# Design review: an antibody Fv against a bacterial acetolactate synthase regulatory domain

The target is the acetolactate synthase 3 regulatory subunit domain protein from Maricaulaceae, possibly one domain of a longer chain. Proteins of this family regulate the enzyme that opens branched-chain amino acid synthesis. Every structure and every verdict below was computed; nothing here has been tested at the bench.

Target sequence: MTDTIEIAFRPAEGSVLRLIGLVERRGFEVRGLDLPAMRPDADARLKLSVRSREPGRSLETLGAQIARTHGVIGVQTRPAQAIAEGAS

The binder is an antibody Fv. Its residues carry the prefix H: (heavy) or L: (light) and are numbered sequentially along each chain shown; target residues are always called the target's.

Starting design, heavy then light chain: VH: QVQLVESGGGSVQPGRSLRLSCEASGFTFILILMHWVRQPPGKGLEWVSSINPAGDDTAYADSVKGRFTISRDNARNSLYLQMNSLRLEDTAFYYCAKEEFTPGQPDSFIDYWGQGTLVTVSS VL: QSVLTQPPSASGTPGQRVTISCSGSSSNIVRNLGYWYQQLPGTAPKLLIYRNKRASSGVPDRFSGSRSGTSASLAISGLRSEDEADYYCAAGDRSSPFRRVFGTGTKVTVL

Modelled complex:
Amino acid sequence: MTDTIEIAFRPAEGSVLRLIGLVERRGFEVRGLDLPAMRPDADARLKLSVRSREPGRSLETLGAQIARTHGVIGVQTRPAQAIAEGAS
Amino acid sequence: QVQLVESGGGSVQPGRSLRLSCEASGFTFILILMHWVRQPPGKGLEWVSSINPAGDDTAYADSVKGRFTISRDNARNSLYLQMNSLRLEDTAFYYCAKEEFTPGQPDSFIDYWGQGTLVTVSS
Amino acid sequence: QSVLTQPPSASGTPGQRVTISCSGSSSNIVRNLGYWYQQLPGTAPKLLIYRNKRASSGVPDRFSGSRSGTSASLAISGLRSEDEADYYCAAGDRSSPFRRVFGTGTKVTVL
Repeated sequence: MTDTIEIAFRPAEGSVLRLIGLVERRGFEVRGLDLPAMRPDADARLKLSVRSREPGRSLETLGAQIARTHGVIGVQTRPAQAIAEGAS
Repeated sequence: QVQLVESGGGSVQPGRSLRLSCEASGFTFILILMHWVRQPPGKGLEWVSSINPAGDDTAYADSVKGRFTISRDNARNSLYLQMNSLRLEDTAFYYCAKEEFTPGQPDSFIDYWGQGTLVTVSS
Repeated sequence: QSVLTQPPSASGTPGQRVTISCSGSSSNIVRNLGYWYQQLPGTAPKLLIYRNKRASSGVPDRFSGSRSGTSASLAISGLRSEDEADYYCAAGDRSSPFRRVFGTGTKVTVL
């Protein structure tokens, strides 16, 4: 059961590694990664499955930190919702 | 629920300036690409400008480059458009709009619009 | 420079099917064509179709979209008086992830 972060960004040298590194430095373990093939001068999407290493870390705060990274176009965070139905 | 409320429109003479504001709520504003789109009365939609979540990367339509400046205040959930050296052809409704991810695709799109604020430039 | 061309108008009687075309030039081809907005008189645009799917369950299933290459089409089956509105196709621009391009617009009239 993991939280999900989707990141839309314009690729540049080191972008993917920088984004993953930020997530790890903020105390989240990367449990899965989905990066569709990137193209020059086009938007890219990185989807990460993450888990907080310690209780109390905020996924929303992590999302805000990612959104401040150069080249990031948007971020969507989804907390793990293993039980909830009808959440829209 | 998503709300985008524009303000700051009005009537001005050519060459003057106006500053538009858009107050956002109902979504996590700091994560989202934002746009200004305009529509001259009785005419079609024209994209004007966009700004990334961090506020440090922008784009403008050629017709407004050098005259208009988009900015955002993420602490206030506010988007702005500074419009300088206004021309008759800038007369339009100005809409604040938010981006959203296309499910399962690398692209994104505008999914919500404010109600607009009217800017009239006339002599 | 990107242009998406639509017919300026389309019309039909209640119950008829109306289709609206949207085409881009090859110099500004955008892979994410197929977004459609409805603008009722005096209101802001509202997302109607994203790619081939209705934007929400609130969009009647008589609205449908299709796309092929640099072209897209919106169809309204079973035309109703409340469908009288302006319709715009939209796409992104390959030259910038921030740029958006709107079609020239089509006014739908219910006779």

In the starting model, the heavy chain did most of the work. In CDR-H1, H:I30 lay against the target's A64, while H:L31 and H:L33 paired backbone to backbone with the target's strand residues V75 and I73. In CDR-H2, H:P53 covered the target's A67 and I73, and H:A54 sat on R68. In CDR-H3, H:F101 spread over the target's E6, I7, A8, R45, G74, V75 and Q76, and the backbones of H:T102, H:Q105 and H:D107 hydrogen-bonded to R45. The light chain added L:P97, resting on the target's R10.

Each candidate below was built on the current lead and compared with it.

## 1. H:L33F and H:D56E

H:L33, in CDR-H1, packed on the target's I73 and shared a backbone-to-backbone hydrogen bond with it. H:D56, in CDR-H2, only grazed the target's H70. The edits put a larger aromatic ring at 33 and a longer acid at 56.

The candidate was a poorer predicted binder than the starting design, which remained the current lead. The model gave no dependable placement, so no new contacts can be read. A likely reason is that phenylalanine was too bulky beside I73, though the two edits were not separated.

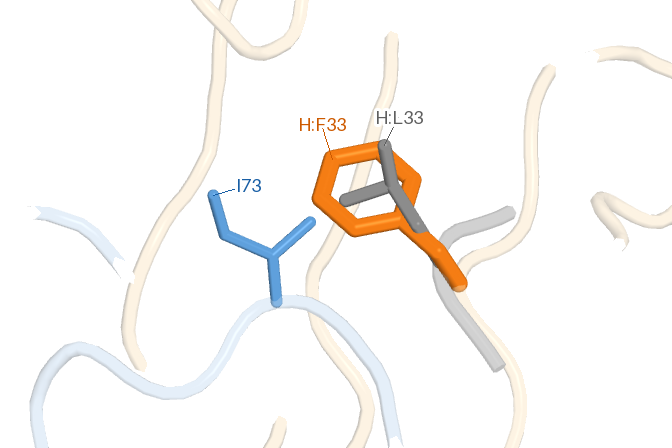
Close-up of H:L33F beside the target's I73, with the old side chain in gray, the new one in orange and the target's residues in blue. These views use one predicted model apiece and draw its polar contacts as dashes; the discussion ignores those that don't recur across predictions.

## 2. H:P53R and H:D57A

Both edits fell in CDR-H2. H:P53 packed on the target's A67 and I73, a greasy patch, and H:D57 lightly touched the target's R10. Arginine brought length and positive charge to 53; alanine removed the negative charge at 57.

Computed binding went down, and the starting design stayed in the lead. The pose was too uncertain to show what either new residue did. The chemistry suggests two possible costs, a charge set against a nonpolar patch and the loss of an acid near R10, but the result cannot apportion them.

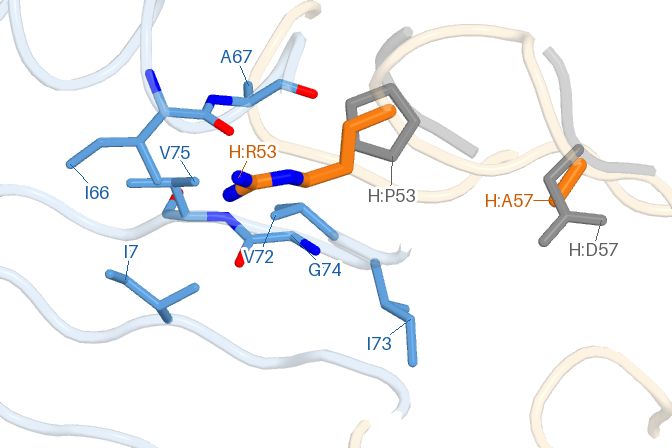
H:P53R and H:D57A laid onto the earlier design's pose, near the target's A67, V72 and I73.

## 3. H:I30R, H:L31Y and H:S108T

H:I30 rested on the target's A64. Its CDR-H1 neighbor H:L31 packed on G63 and V75 and paired with the V75 backbone. H:S108, in CDR-H3, had no steady contact with the target.

The modelled interface improved greatly, and all three edits were carried forward. H:R30 kept its packing on A64 and added a salt bridge to the target's E60. H:Y31 kept the backbone pairing, hydrogen-bonded through its side chain to the backbone of E60, and widened its packing to G63, A64, V75 and T77. H:T108 made only faint contact with A8 and I73. The new charge pairing and the broader aromatic contact probably helped, but their shares are unknown.

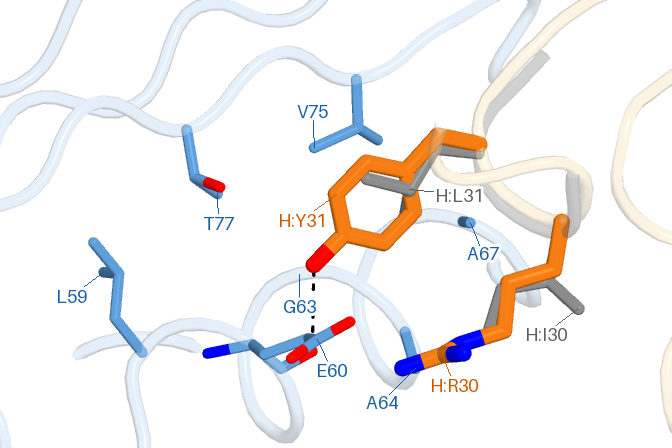
H:I30R and H:L31Y near the target's E60, G63, A64, V75 and T77.

## 4. H:D107G and L:S96D

H:D107, in CDR-H3, hydrogen-bonded to the target's R45 through its backbone. L:S96, in CDR-L3, barely met the target's R10. One edit removed a side chain and the other introduced an acid.

This candidate scored above the current lead and replaced it, with both edits kept. H:G107 retained the backbone bond to R45, so the aspartate side chain had not been needed for it. L:D96 formed a salt bridge with R10, and the unedited H:D57 gained one too. H:P106 also came to pack on the target's P36 and R45. Acids facing a basic residue offer a plausible reason, although the glycine may have contributed.

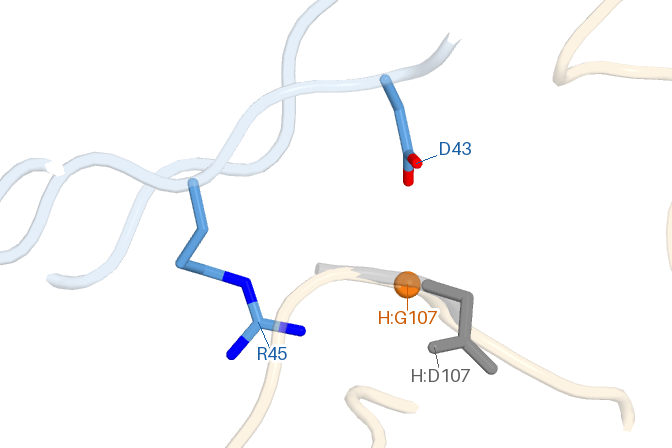
H:D107G near the target's D43 and R45.

## 5. H:T108P and L:D96N

H:T108 had slight contact with the target's A8, D43 and I73, while L:D96 held its salt bridge to R10. Proline would stiffen the CDR-H3 backbone; asparagine would keep roughly the size of aspartate but not its charge.

The modelled interaction became far weaker, and the current lead stood. Neither new residue could be placed reliably. Losing the charge opposite R10 may have hurt, as may the rigid proline; the pair leaves that open.

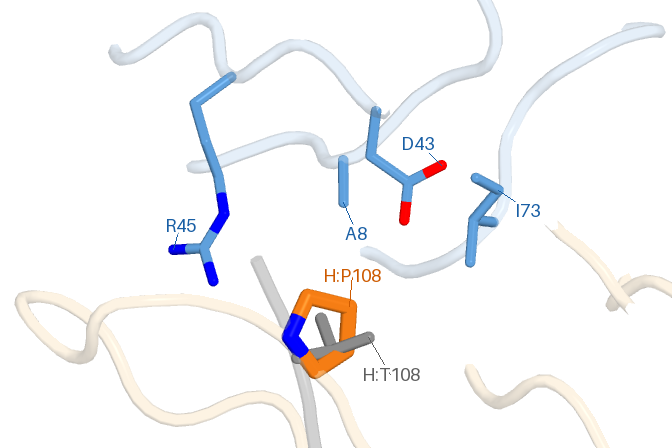
H:T108P near the target's A8, D43, R45 and I73.

## 6. H:Y31S and H:P53K

H:Y31 now hydrogen-bonded to the backbones of the target's E60 and A64, packed on G63, A64, V75 and T77, and paired with the V75 backbone. H:P53 covered A67, V72 and I73. Serine is small and polar; lysine is long and positively charged.

Computed binding fell sharply, so neither edit was adopted. No trustworthy pose emerged. Serine has too little surface to replace the tyrosine's packing, and lysine suits a nonpolar patch poorly; either could account for the drop.

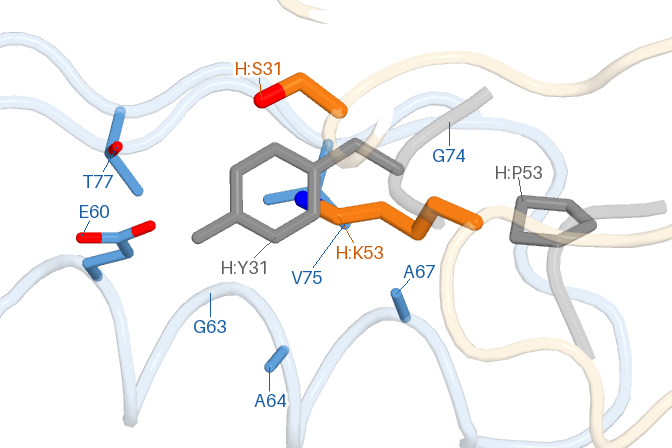
H:Y31S and H:P53K near the target's E60, A64, A67, V75 and T77.

## 7. H:L33Y and H:G107M

H:L33 still packed on the target's I73 and paired with its backbone. H:G107 hydrogen-bonded to R45 through its backbone. Both edits added bulk, an aromatic ring with a hydroxyl at 33 and a long, flexible side chain at 107.

The candidate scored far below the current lead, which did not change. The model could not settle the new side chains. Crowding is the simplest inference, but which position suffered more is unknown.

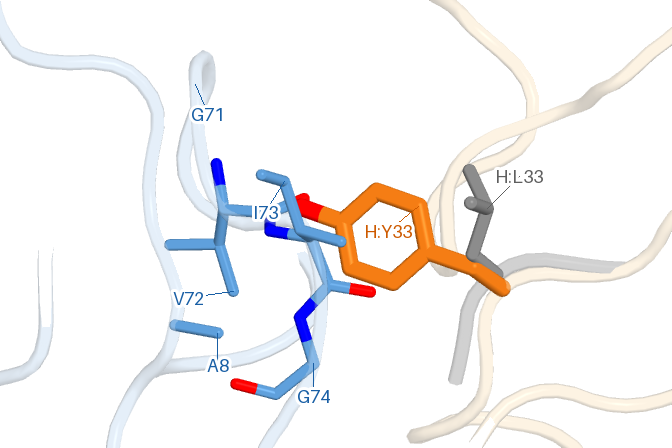
H:L33Y laid onto the earlier design's pose, near the target's A8, V72, I73 and G74.

## 8. H:L33F, H:F101D and L:F98L

H:L33F returned, now with different partners. H:F101 was the broad CDR-H3 contact, covering the target's E6, I7, A8, R45, G74, V75 and Q76. L:F98, in CDR-L3, packed on I73.

The modelled interface deteriorated badly, and the lead was retained. None of the three replacements had a confident position. Aspartate cannot supply the aromatic surface that H:F101 provided, which is a likely part of the loss; the other two edits cannot be judged from this result.

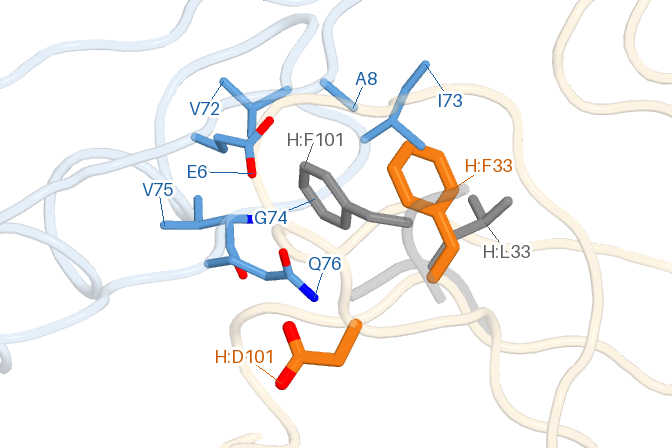
H:F101D and H:L33F laid onto the earlier design's pose, near the target's E6, A8, I73, V75 and Q76.

## 9. H:R30K and L:F98R

H:R30 packed on the target's A64 and formed a salt bridge with E60. L:F98 packed on I73. Lysine would preserve the positive charge at 30, while arginine would introduce one at L:98.

The result was a much poorer predicted binder, and the current lead held. H:K30 still lay on A64 but lost the salt bridge. L:R98 packed on the target's R10, bringing two positive charges close together. H:P106 lost its packing on P36, and L:P97 its packing on I73. Repulsion at R10 is a reasonable suspect, alongside the lost E60 pairing.

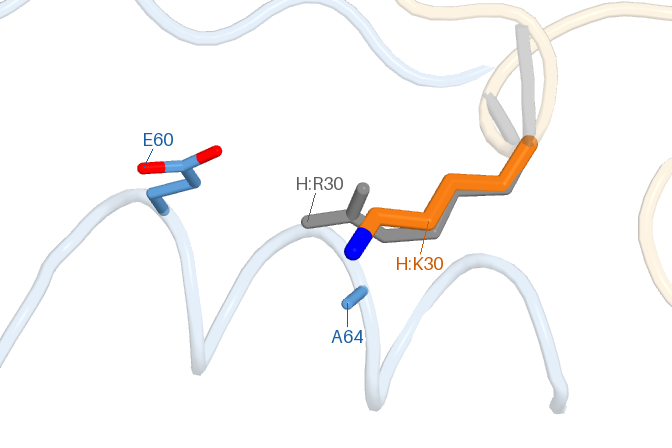
H:R30K near the target's E60 and A64.

## 10. H:I32Y and L:F98L

H:I32, between two well-used CDR-H1 positions, only brushed the target's I73 and G74. L:F98 packed on I73. The edits made 32 aromatic and L:98 smaller but still nonpolar.

Computed binding went up, and both edits entered the current lead. H:Y32 packed on the target's Q76, while L:L98 had no steady contact. Elsewhere, H:Y31 gained a hydrogen bond to T77. H:P106 exchanged its packing on P36 and R45 for packing on A44 and a backbone hydrogen bond to R45, and H:P53 lost A67. With gains and losses so mixed, the contacts do not settle why the score rose.

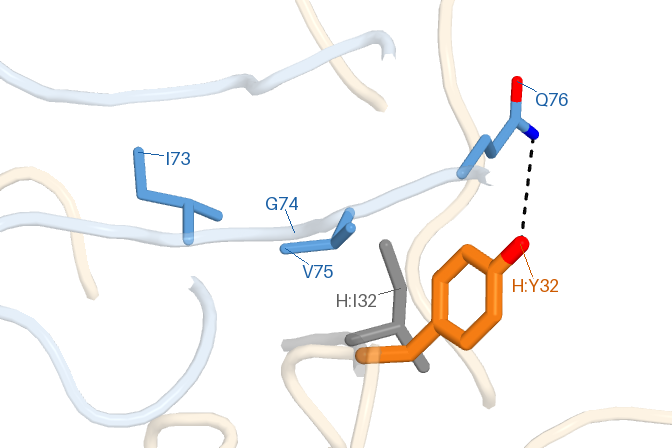
H:I32Y near the target's I73, G74, V75 and Q76.

## 11. H:E99D and L:N52D

Neither H:E99, in CDR-H3, nor L:N52, in CDR-L2, had a steady contact with the target. One edit shortened an acid; the other turned a neutral amide into an acid.

The candidate scored above the current lead, and both edits were kept. The new residues did not touch the target either. Changes appeared elsewhere: H:N52 hydrogen-bonded to the backbone of the target's V72, H:P53 regained A67, and H:A54 paired backbone to backbone with A67. Against that, H:Y31 lost its bond to T77, H:Y32 its packing on Q76, and H:P106 its packing on A44. The contacts do not show how the edits led to the gain.

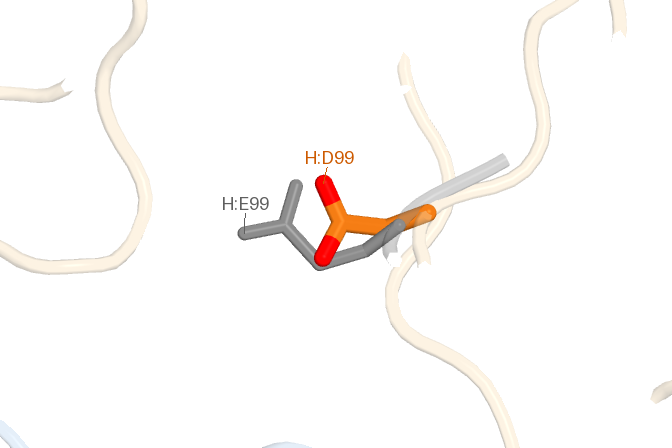
H:E99D, with no target residue close enough to be drawn.

## 12. H:Y31F and H:F101V

H:Y31 hydrogen-bonded to the backbone of the target's E60, packed on G63, A64, V75 and T77, and paired with V75. H:F101 packed on E6, A8, R45, G74, V75 and Q76, with a backbone hydrogen bond to Q76. The edits removed a hydroxyl and a ring, respectively.

The modelled interaction got weaker, leaving the lead unchanged. H:F31 kept the packing and backbone pairing, but not the side-chain hydrogen bond. H:V101 lost contact with E6 and R45, along with the bond to Q76. H:P103 came off E6 and Q76, and H:A54 lost its pairing with A67. New packing by H:T28 on E60 and H:P106 on P36 did not make up the difference. Valine's smaller surface and the missing hydroxyl are both credible causes.

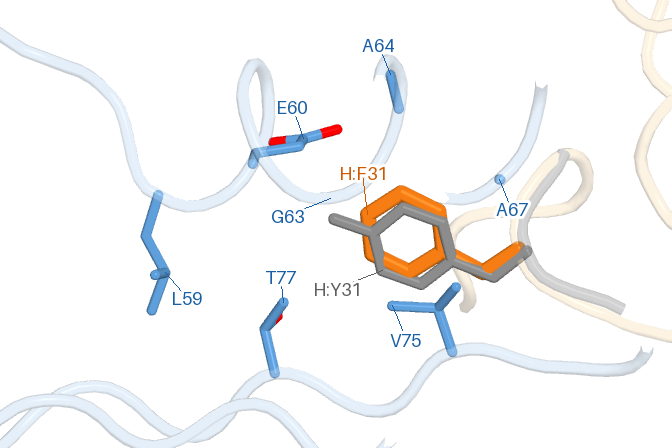
H:Y31F near the target's E60, G63, A64, V75 and T77.

## 13. H:P53E and L:P97R

H:P53 packed on the target's A67 and I73. L:P97 lay against R10, D43 and I73. Each proline was exchanged for a longer, charged residue, negative on the heavy chain and positive on the light.

Computed binding dropped heavily, and the current lead remained. The placement was too unsure to give new contacts. A charge over A67 and I73, or a positive group near R10, would each be expected to cost something.

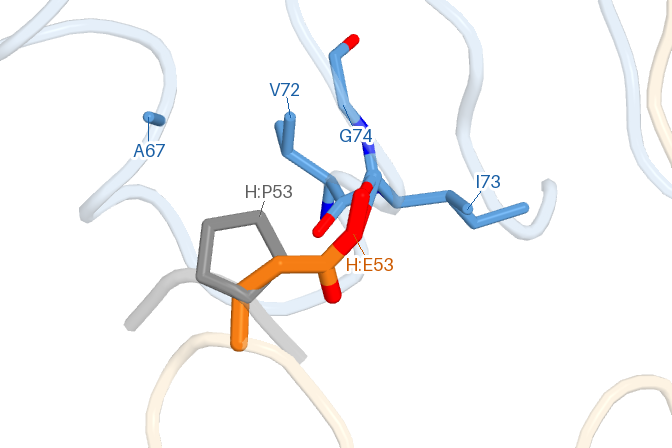
H:P53E near the target's A67, V72, I73 and G74.

## 14. H:N52I, H:T108P and L:R31S

H:N52, in CDR-H2, hydrogen-bonded to the backbone of the target's V72. H:T108 lightly met D43, R45 and I73, and L:R31, in CDR-L1, skimmed D41 and A42. H:T108P had been tried before with another partner.

This was a far poorer predicted binder, so the lead stayed put. H:I52 only grazed G71, V72 and I73, without the hydrogen bond. H:P108 kept faint contact with D43 and R45, and L:S31 had none that lasted. H:Y31 also lost A64, and H:G107 its backbone bond to D43. Isoleucine's inability to hydrogen-bond through its side chain explains one loss, but not necessarily the size of the fall.

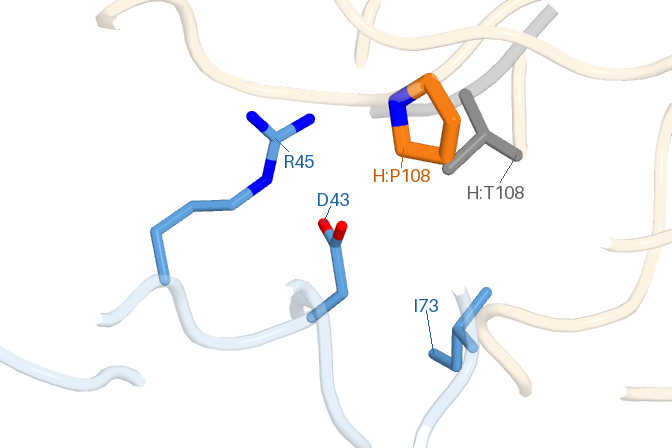
H:T108P near the target's D43, R45 and I73.

## 15. H:Y32K and H:L33I

H:Y32 made slight contact with the target's I73 and V75. H:L33 packed on I73 and paired with its backbone. Lysine offered charge and reach; isoleucine kept the size of leucine but changed its branching.

The candidate scored below the current lead and was set aside. H:K32 gained side-chain hydrogen bonds to Q76 and the V75 backbone, yet H:I33 kept only its packing. H:Y31 lost A64, H:N52 its bond to V72, and H:A54 its pairing with A67, while H:P106 gained packing on R45. The new polar contacts apparently did not repay the losses around them.

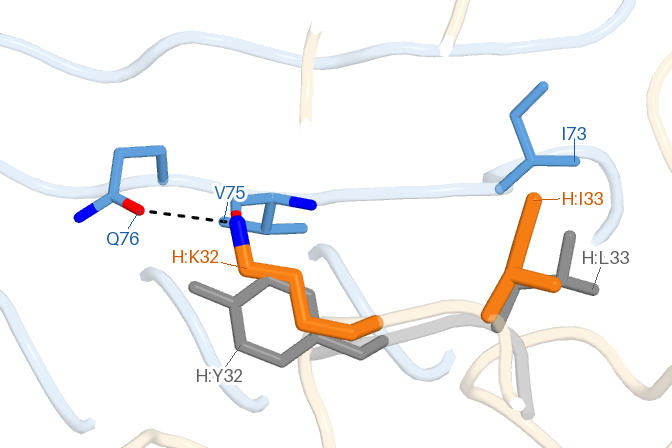
H:Y32K and H:L33I near the target's I73, V75 and Q76.

## 16. H:R30F and H:Y31A

H:R30 joined the target's E60 by a salt bridge and packed on A64. H:Y31 bonded to the E60 backbone, packed on G63, A64, V75 and T77, and paired with V75. Phenylalanine removed the charge; alanine removed most of the neighboring side chain.

The modelled interface deteriorated, and the lead was unchanged. H:F30 still packed on A64 but had no salt bridge. H:A31 kept the backbone pairing, with packing only on V75, and H:P103 lost E6. Less charge pairing and less buried surface fit the decline, without dividing the blame.

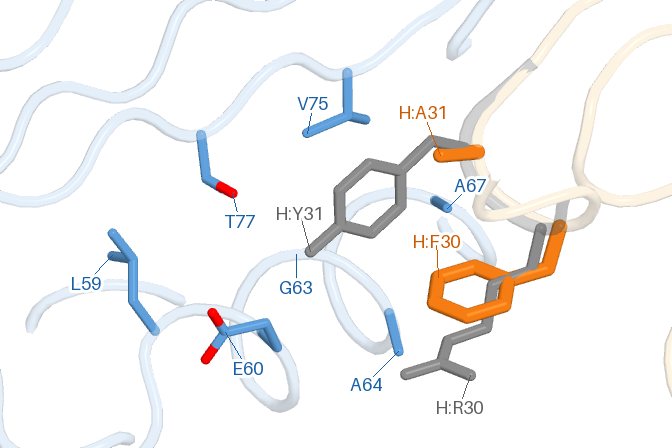
H:Y31A and H:R30F near the target's E60, G63, A64, V75 and T77.

## 17. H:Y31R and H:G104Y

H:Y31 held the same contacts with E60, G63, A64, V75 and T77. H:G104, in CDR-H3, hydrogen-bonded to the target's E6 through its backbone. Arginine replaced an aromatic ring with a flexible charge, and tyrosine added a large side chain where there had been none.

The modelled interaction was much weaker, and the current lead survived. No reliable contacts came with the new residues. Loss of the ring at 31 and crowding at 104 are both possible explanations.

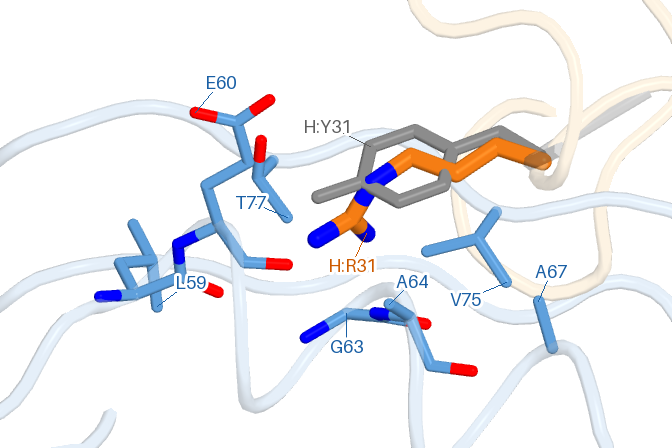
H:Y31R laid onto the earlier design's pose, near the target's E60, G63, A64, V75 and T77.

## The resulting design

The best design was the candidate that introduced H:E99D and L:N52D. It also carried H:I30R, H:L31Y, H:I32Y, H:D107G, H:S108T, L:S96D and L:F98L, and scored far above the start.

Final design, heavy then light chain: VH: QVQLVESGGGSVQPGRSLRLSCEASGFTFRYYLMHWVRQPPGKGLEWVSSINPAGDDTAYADSVKGRFTISRDNARNSLYLQMNSLRLEDTAFYYCAKDEFTPGQPGTFIDYWGQGTLVTVSS VL: QSVLTQPPSASGTPGQRVTISCSGSSSNIVRNLGYWYQQLPGTAPKLLIYRDKRASSGVPDRFSGSRSGTSASLAISGLRSEDEADYYCAAGDRSDPLRRVFGTGTKVTVL

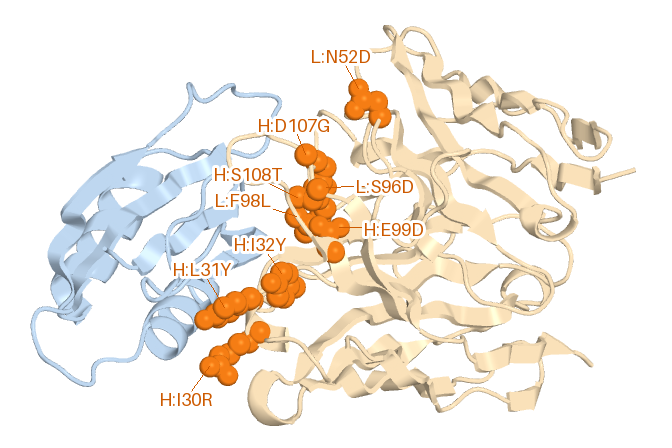
The whole final complex, with the target in pale blue, the binder in pale orange and the side chains that differ from the start as orange spheres.

## What this target wants from a binder

The predictions favor a CDR-H1 that pairs with the target's strand at I73 and V75 while reaching the helix at E60 and A64. At H:30, arginine combined packing with a salt bridge to E60; lysine and phenylalanine both appeared in weaker candidates. At H:31, tyrosine is the best-supported choice. Serine, phenylalanine, alanine and arginine all accompanied losses, which suggests that both the ring and its hydroxyl matter. At H:33, leucine is the safe choice, since phenylalanine, tyrosine and isoleucine never came with a gain.

In CDR-H2, a compact, nonpolar proline at H:53 suits the patch formed by A67 and I73; arginine, lysine and glutamate all coincided with declines. H:N52 is worth keeping for its bond to the V72 backbone, and H:D57 for its acid near R10.

In CDR-H3, H:101 calls for a broad aromatic side chain, as aspartate and valine both fared worse. Glycine looks suitable at H:104 and H:107, where the backbone makes the contacts. Proline at H:108 is best avoided, having failed to help in two settings.

On the light chain, an acid at L:96 answers R10, and L:97 seems better left as proline. Added positive charge near R10 is a poor bet.

These lessons remain provisional because every candidate combined edits. The benefits of H:E99D and L:N52D, in particular, have no explanation in the contacts.